# Editing a minibinder against an XRE-family regulator

The target was a DNA-binding transcriptional regulator with an XRE-family helix-turn-helix domain, from Archangiaceae; the sequence may be only part of the protein.

Target sequence: MDGLDRRTLGRNIRQARHRLGLTQEQIAERINMTPEVYGRMERGNLVPRLERFVLLCRVLGETPDRLISRHAPAEDGAEDGEAPDPADVPVDDLQHRLGTNMREARKRLGLTQVEMAERLHLPVDLYGRMERGETLPRLDSFVAICQVLGEMSDQLLGLSPPPAGKAR

Starting minibinder, 79 residues: PLSEEERRERRNRFFDRLYEELLRLFNSEEERERLRQLLSPEEKREFYEYLRQKYGPAGAYFRDEEDEAEEELRRRRQQ

The predicted pose of the binder on its target:
């Protein structure tokens, strides 16, 4: 089970910021993080909250997978990430969207909540709360959840746009 | 004075009680506030390590690194 690599995360975040031509202070301000704490994240010395990470993806114009995984940086990562309006990111509903998607993916695999919790090494009550939208997993736990469910991160988070030609 | 083993057992019992309490809270902000009320930054690190040893790599799910970093920054600025 591949865990979150915080040095890879930090490097990918820095590269995405550089592509936008923004300073650490400018990004930190947009995601409501102090610049000093943001700098720790880029250096691989801090793992952000999941909701902060989602906001960061939108501000940087990157998918969650692009920031989490080791990829060749020469891949055409030029998404049109025009300075998105951070106030419009639907972070408040994230818990329920993620919980619903997790429950549906688990059921498709025929797994019980107990079996999921065992594979994740989590208390089953805590896992159940995540599915009910009562709490969010840590980012590293979220990565493990994606791996166990065999789901793409943006699909579970509900960040995938509808088919081409529509905005949601 | 208590033996080293007795001190460790008392600490572990306290950590187990805290863990059960946190599992009953409804959201992450309540969890963070409770931890701030009860544990110093150093004690929180001990707590997270205890949970990791007991439950494996995902055991420290209550850990919030942003909150820890902000608390550390505030403490430095007040010294």
């Amino acid at each position: 089970m591949d865990g979150l690599d915080r040095r890879t995360l930090g490097r990918n975040i820095r590269q995405a910021r550089h592509r936008l031509g923004l300073t650490q202070e400018q990004i930190a301000e947009r995601i409501n993080m102090t610049p000093e704490v943001y700098g720790r994240m880029e250096r691989g010395n801090l793992v952000p909250r999941l909701e902060r990470f989602v906001l960061l993806c939108r501000v940087l114009g990157e998918t969650p997978d692009r920031l989490i995984s080791r990829h060749a940086p020469a891949e055409d990562g030029a998404e049109d990430g025009e300075a998105p309006d951070p106030a419009d990111v639907p972070v408040d509903d994230l818990q329920h969207r993620l919980g619903t998607n997790m429950r549906e993916a688990r059921k498709r695999l025929g797994l019980t909540q107990v079996e999921m919790a065992e594979r994740l090494h989590l208390p089953v009550d805590l896992y159940g709360r995540m599915e009910r939208g009562e709490t969010l997993p840590r980012l590293d736990s979220f990565v493990a959840i994606c791996q166990v469910l065999g789901e793409m991160s943006d699909q579970l988070l509900g960040l995938s746009p509808p088919p081409a030609g529509k905005a949601r | 004075p208590l033996s080293e083993e007795e001190r460790r057992e008392r600490r572990n019992r306290f950590f187990d009680r805290l863990y059960e309490e946190l599992l009953r809270l409804f959201n992450s902000e309540e969890e963070r506030e409770r931890l701030r009320q009860l544990l110093s930054p150093e004690e929180k690190r001990e707590f997270y390590e205890y949970l990791r040893q007991k439950y494996g790599p995902a055991g420290a799910y209550f850990r919030d690194e942003e909150d820890e970093a902000e608390e550390e920054l505030r403490r430095r600025r007040q010294q």

All structures here were modeled, so every effect on binding is a prediction rather than a measurement.

The starting binder laid its fourth helix against the target, with Glu65, Glu66 and Glu72 forming salt bridges to target arginines. The preceding loop reached the target's Leu122, Leu126, Arg138 and Arg49, while helices 1 and 2 touched its Arg129 and Arg49. Each design below was made from, and compared with, the best design so far.

## Design 1: E66K+D67E

In binder helix 4, Glu66 formed salt bridges with the target's Arg49 and Arg52, while Asp67 only grazed Arg49. Computed binding went down sharply, and the model could not place the binder reliably. Lysine probably brought repulsion to a site where glutamate had balanced the arginines.

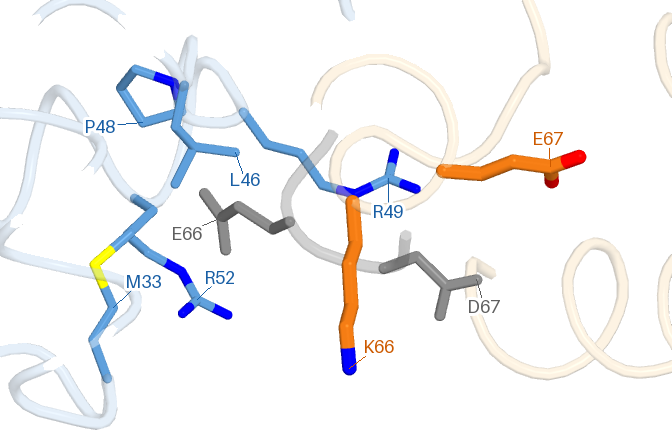
E66K+D67E near the target's Arg49 and Arg52, with old side chains gray, new ones orange and target residues blue. Dashes in these pictures mark polar contacts in a single prediction; only those that persist from model to model count as bonds in the text.

## Design 2: A60V+D64E+L73A

Binder loop residue Ala60 brushed the target's Arg138, Asp64 paired with its Arg49, and Leu73 in helix 4 lightly touched its Thr34 and Glu36. Predicted binding was weaker. Val60 gained a backbone hydrogen bond to Arg138, but the longer Glu64 lost the salt bridge, which binder Asp67 took up. Binder Leu23 also lost its hydrogen bond to the target's Arg129, so the losses may have outweighed the gains.

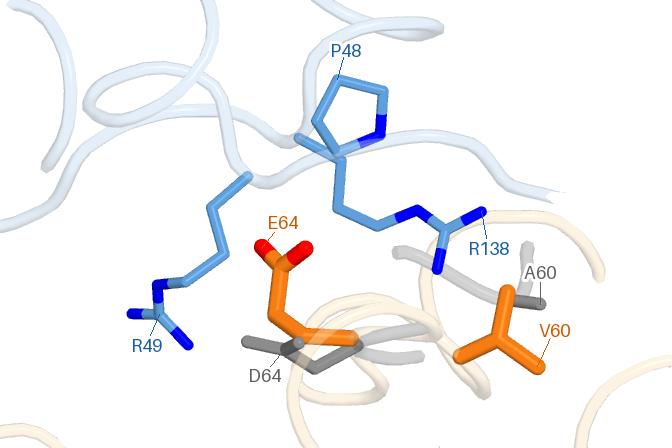
D64E and A60V with the target's Pro48, Arg49 and Arg138.

## Design 3: A60S+Y61R+L73F

Binder Ala60 and Leu73 made only glancing contacts, whereas Tyr61, in the loop, rested on the target's Leu126. These edits were expected to hurt badly, and no dependable binding position emerged. Arginine may have suited neither the greasy leucine nor the target's nearby Arg138.

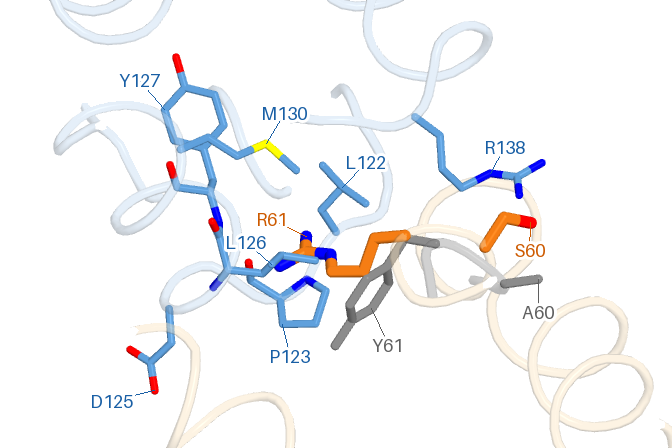
Y61R and A60S, overlaid on the earlier pose, near the target's Leu126, Met130 and Arg138.

## Design 4: R24S+F26P

Binder Arg24, in helix 1, barely reached the target's Arg129, and Phe26, in the following loop, skimmed its Glu134. Computed binding went up, and both edits were carried forward.

Neither new residue made much contact, but nearby binder residues did: Leu23 packed against Arg129, Ser28 hydrogen-bonded to the backbone of target Leu136, and Glu31 to target Thr135. Proline may have stiffened the loop in a useful shape, while serine removed a positive charge near Arg129.

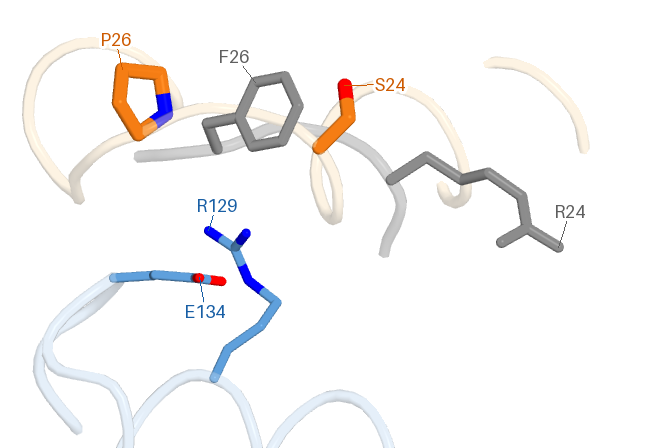
F26P and R24S beside the target's Arg129 and Glu134.

## Design 5: Y61W+E65L

Binder Tyr61 now lay against the target's Leu126, Met130 and Pro137, hydrogen-bonding to Thr135 and the Leu136 backbone. Glu65, in helix 4, paired with the target's Arg6 and hydrogen-bonded to its Val47 backbone. Predicted binding was much weaker, with no trustworthy pose. Leucine could make neither of glutamate's polar interactions, and tryptophan may have been too bulky.

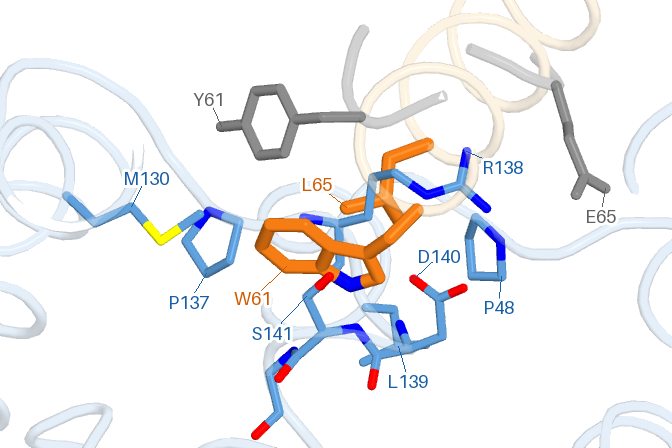
Y61W and E65L, overlaid on the earlier pose, near the target's Pro48, Met130, Pro137 and Arg138.

## Design 6: S28T+A58L+Y61Q

Binder Ser28, in helix 2, hydrogen-bonded to the target's Thr135 and Leu136. In the loop before helix 4, Ala58 rested on target Leu122, and Tyr61 sat against Leu126, Met130 and Pro137. Predicted binding was stronger, making this the best design so far.

Thr28 added a hydrogen bond to target Gln95, and Leu58 packed against Asp140 and Ser141. Gln61 kept tyrosine's packing and its bond to Leu136, gave up Thr135, and bonded to Ser141 and the Arg138 backbone. Its amide can both donate and accept hydrogen bonds, which plausibly suited this partly polar site. Binder Glu65 also gained a salt bridge to Arg138. No single edit could be credited, and all three were kept.

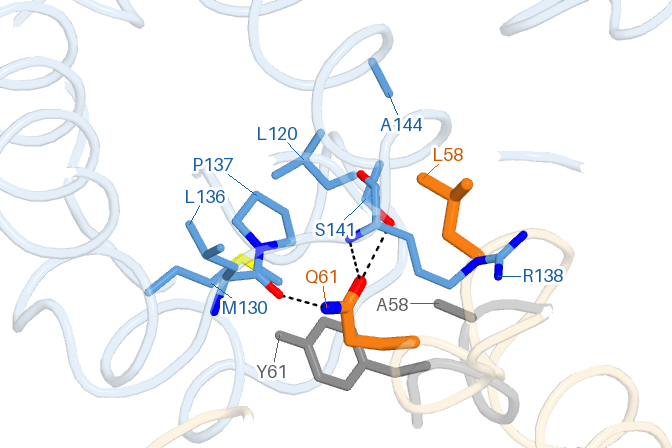
Y61Q and A58L among the target's Met130, Leu136, Pro137, Arg138 and Ser141.

## Design 7: L23I+L25F+P26D

At the end of binder helix 1, Leu23 packed against the target's Leu126 and Arg129. Its backbone and that of Leu25 bonded to Arg129, while Pro26 grazed target Glu134. Computed binding fell steeply. The backbone bonds survived, but Ile23 lost the packing, and binder Thr28 and Glu31 lost hydrogen bonds. Isoleucine's branching or the removal of proline may have unsettled this stretch.

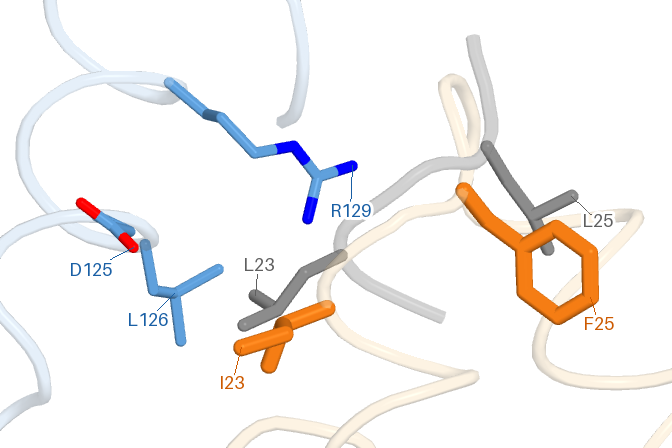
L23I and L25F beside the target's Asp125, Leu126 and Arg129.

## Design 8: L25E+L58W

Both binder residues sat in loops, Leu25 bonding through its backbone to the target's Arg129 and Leu58 lying against its Asp140 and Ser141. The pair was expected to hurt considerably. Trp58 packed widely, including against target Leu120, His121 and Leu122, but Glu25 lost the backbone bond, and binder Leu23 and Thr28 lost contacts too. The extra packing apparently did not compensate.

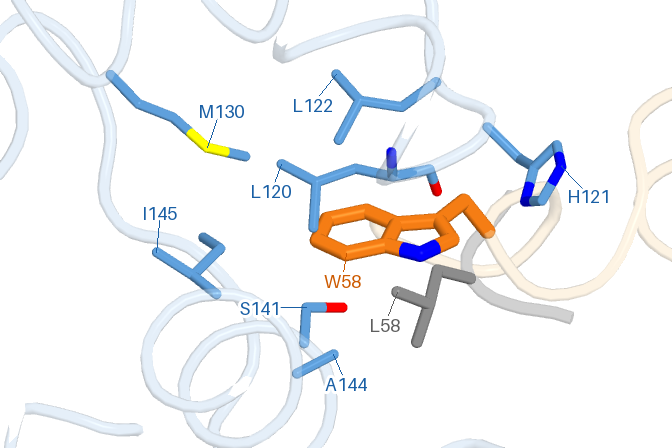
L58W among the target's Leu120, His121, Leu122, Ser141 and Ile145.

## Design 9: Y19V+L25E+Q61E

Binder Tyr19, in helix 1, brushed the target's Pro123 and Leu126. Leu25 bonded to target Arg129, and Gln61 to Leu136, Arg138 and Ser141. Predicted binding was far weaker. Val19 and Glu25 made no lasting contact, and Glu61 lost target Met130 and the Leu136 bond. Glutamate lacks the amide hydrogens a backbone carbonyl needs, a possible reason for that lost bond.

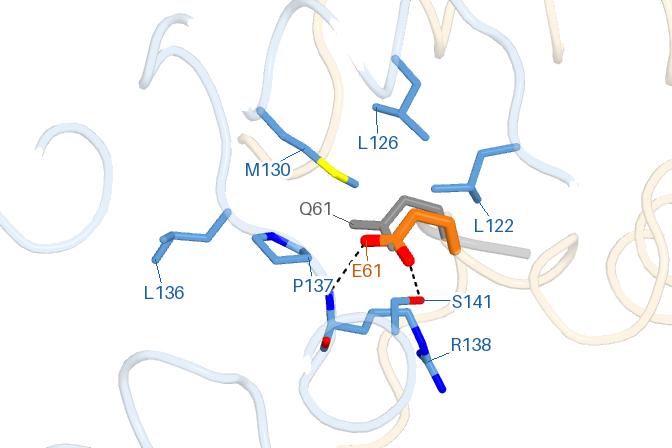
Q61E with the target's Met130, Leu136, Arg138 and Ser141.

## Design 10: Y19F+E65M

Binder Tyr19 touched the target only lightly, whereas Glu65 bridged its Arg6 and Arg138 and bonded to its Val47 backbone. Computed binding dropped heavily, and the binder's placement was uncertain. Losing glutamate's charge seemed a likelier cause than losing tyrosine's hydroxyl.

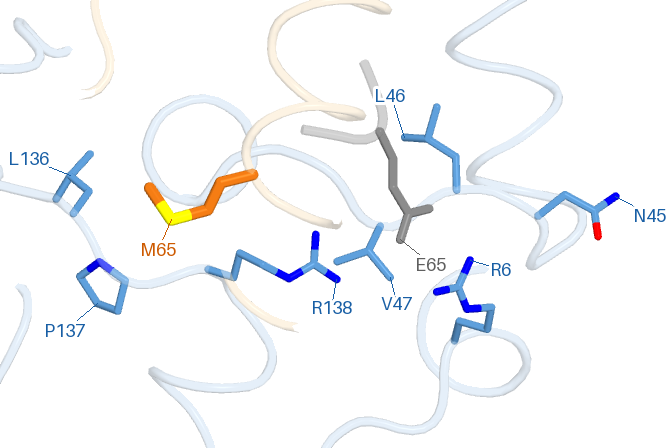
E65M, overlaid on the earlier pose, near the target's Arg6, Val47 and Arg138.

## Design 11: D64Q+E72D

Binder Asp64, just before helix 4, paired with the target's Arg49, and Glu72, within that helix, with its Arg40. The edits were expected to hurt greatly, and the model found no convincing complex. Glutamine removed a charge and aspartate shortened the reach, so both salt bridges may have suffered.

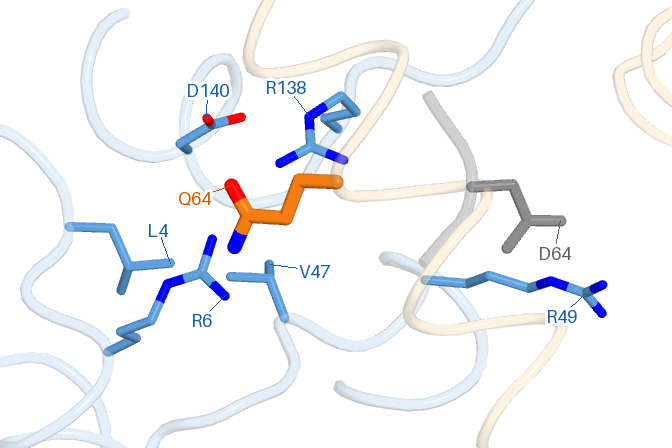
D64Q, overlaid on the earlier pose, near the target's Arg6, Arg49 and Arg138.

## Design 12: R63F+E65A

Binder loop residue Arg63 packed against the target's Arg138 despite their like charges, and bonded to it through the backbone. Glu65 paired with target Arg6 and Arg138. Predicted binding was much weaker, and the binder shifted. Phe63 hardly touched Arg138, and Ala65 only packed against target Leu46. Losing the salt bridges probably outweighed any relief of repulsion.

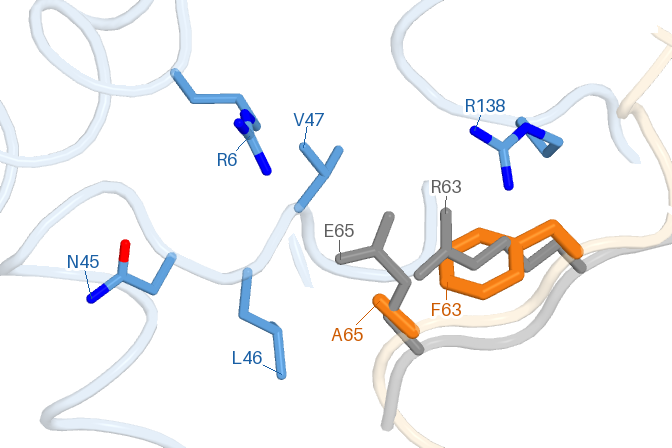
E65A and R63F near the target's Arg6, Leu46, Val47 and Arg138.

## Design 13: E65D+E66Q

These neighboring glutamates in binder helix 4 engaged the target's Arg6, Arg138, Arg49 and Arg52, plus the backbone at Val47 and Arg49. Computed binding went far down, leaving no reliable pose. Asp65 kept the charge but was shorter, while Gln66 kept the length but was neutral, suggesting that reach, charge or both mattered.

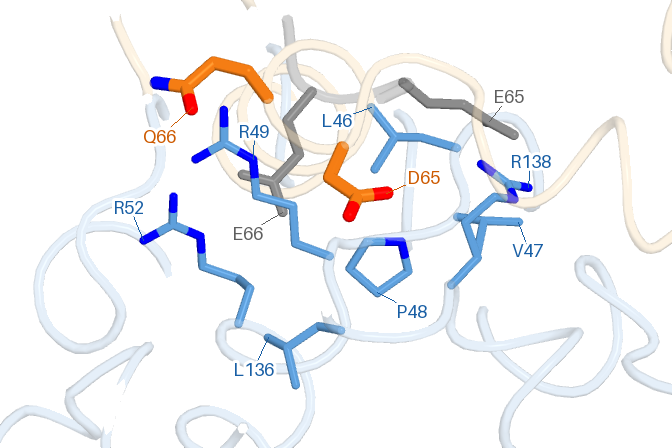
E66Q and E65D, overlaid on the earlier pose, near the target's Val47, Arg49, Arg52 and Arg138.

## Design 14: Y19W+P26I

Binder Tyr19 skimmed the target's Pro123 and Leu126, and Pro26 its Glu134. Predicted binding weakened greatly. Trp19 made no steady contact. Ile26 packed against Leu126, but binder Leu23 lost its own packing and Leu25 its bond to target Arg129. Without proline, the loop may have rearranged.

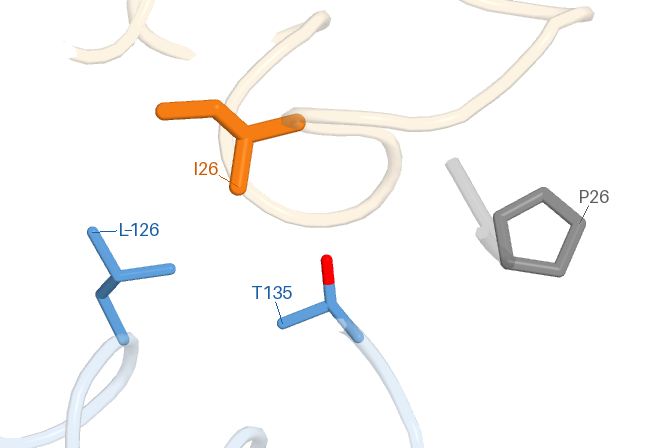
P26I near the target's Leu126 and Thr135, with the old binder overlaid on the new pose.

## Design 15: F62I+E65I

Binder loop residue Phe62 barely met the target's Leu126, while Glu65 held its Arg6, Arg138 and Val47. This pair was expected to hurt severely, and the pose was uncertain. Like the other nonpolar replacements at 65, isoleucine probably left the arginines without a partner.

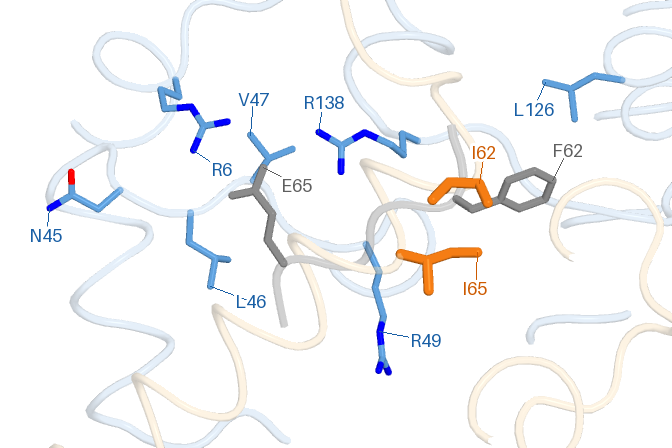
E65I and F62I, overlaid on the earlier pose, near the target's Arg6, Val47, Leu126 and Arg138.

## Design 16: E31D+R32N+L73F

In binder helix 2, Glu31 paired with the target's Arg129 and bonded to its Thr135, while Arg32 lay against target Arg49 and paired with Glu51. Leu73, in helix 4, rested on target Glu36. Computed binding went down markedly. Phe73 kept its contact, but Asp31 and Asn32 lost their salt bridges, probably through shorter reach and lost charge respectively.

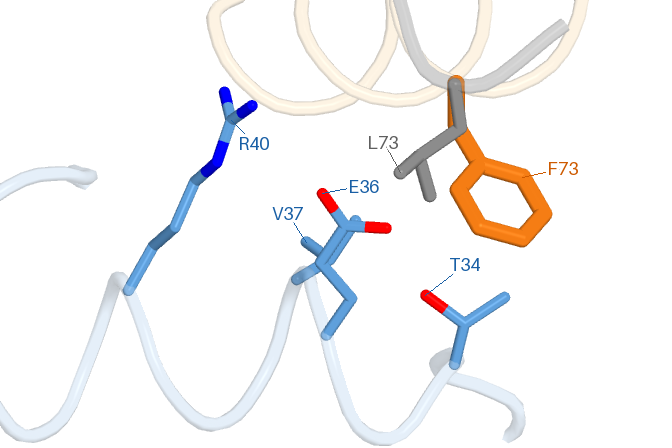
L73F beside the target's Thr34, Glu36, Val37 and Arg40.

## Design 17: L23V+Q61K

Binder Leu23 packed against the target's Leu126 and Arg129, and Gln61 hydrogen-bonded to its Leu136, Arg138 and Ser141. Predicted binding was far weaker, with no credible placement. Valine may have been too short, and lysine, like arginine earlier, brought positive charge near Arg138.

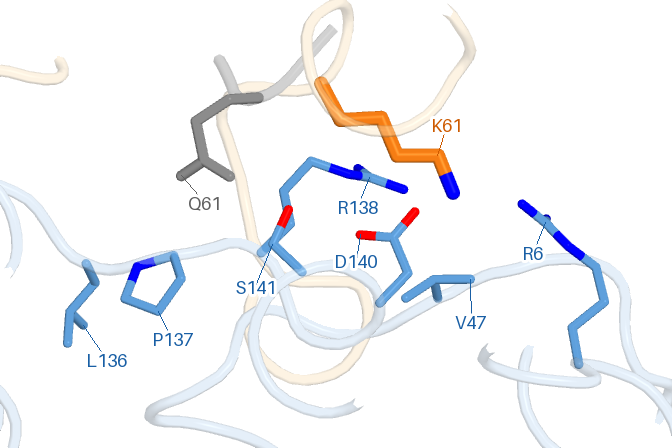
Q61K, overlaid on the earlier pose, near the target's Leu136, Arg138 and Ser141.

## The best design and what the target favors

Design 6 was the best overall, carrying R24S+F26P+S28T+A58L+Y61Q. Its predicted binding was much stronger than the starting design's, and its interface was modeled with confidence.

Final sequence: PLSEEERRERRNRFFDRLYEELLSLPNTEEERERLRQLLSPEEKREFYEYLRQKYGPLGAQFRDEEDEAEEELRRRRQQ

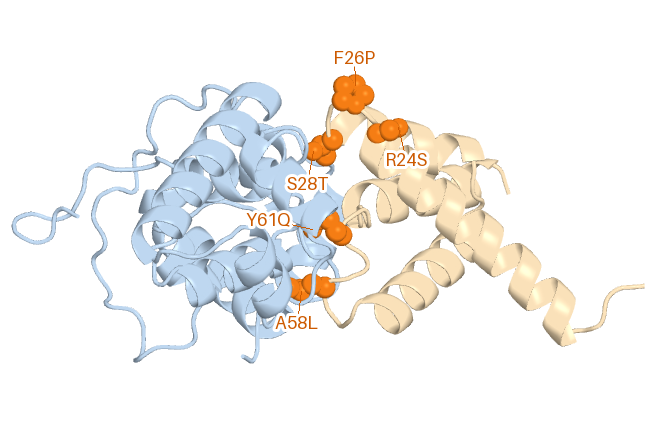
The final complex, with the target pale blue, the binder pale orange and side chains changed from the start as orange spheres.

Because edits always came in groups, preferences at single positions remain inferences. The predictions favored acidic binder residues facing the target's arginines: Glu65 for Arg6 and Arg138, Glu66 for Arg49 and Arg52, Asp64 for Arg49, Glu72 for Arg40, and Glu31 for Arg129.

They also favored a neutral, hydrogen-bonding glutamine at binder position 61, with leucine at 58. Around the first loop, the preferred combination was Leu23 for packing, Ser24, Leu25, a rigid Pro26 and a hydrogen-bonding Thr28, followed by Arg32 to pair with the target's Glu51.

The predictions argued against neutralizing, reversing or resizing the binder's key acids, placing a charge at 61, and adding bulk that gained local packing while contacts around the target's Arg129 and Thr135 were lost.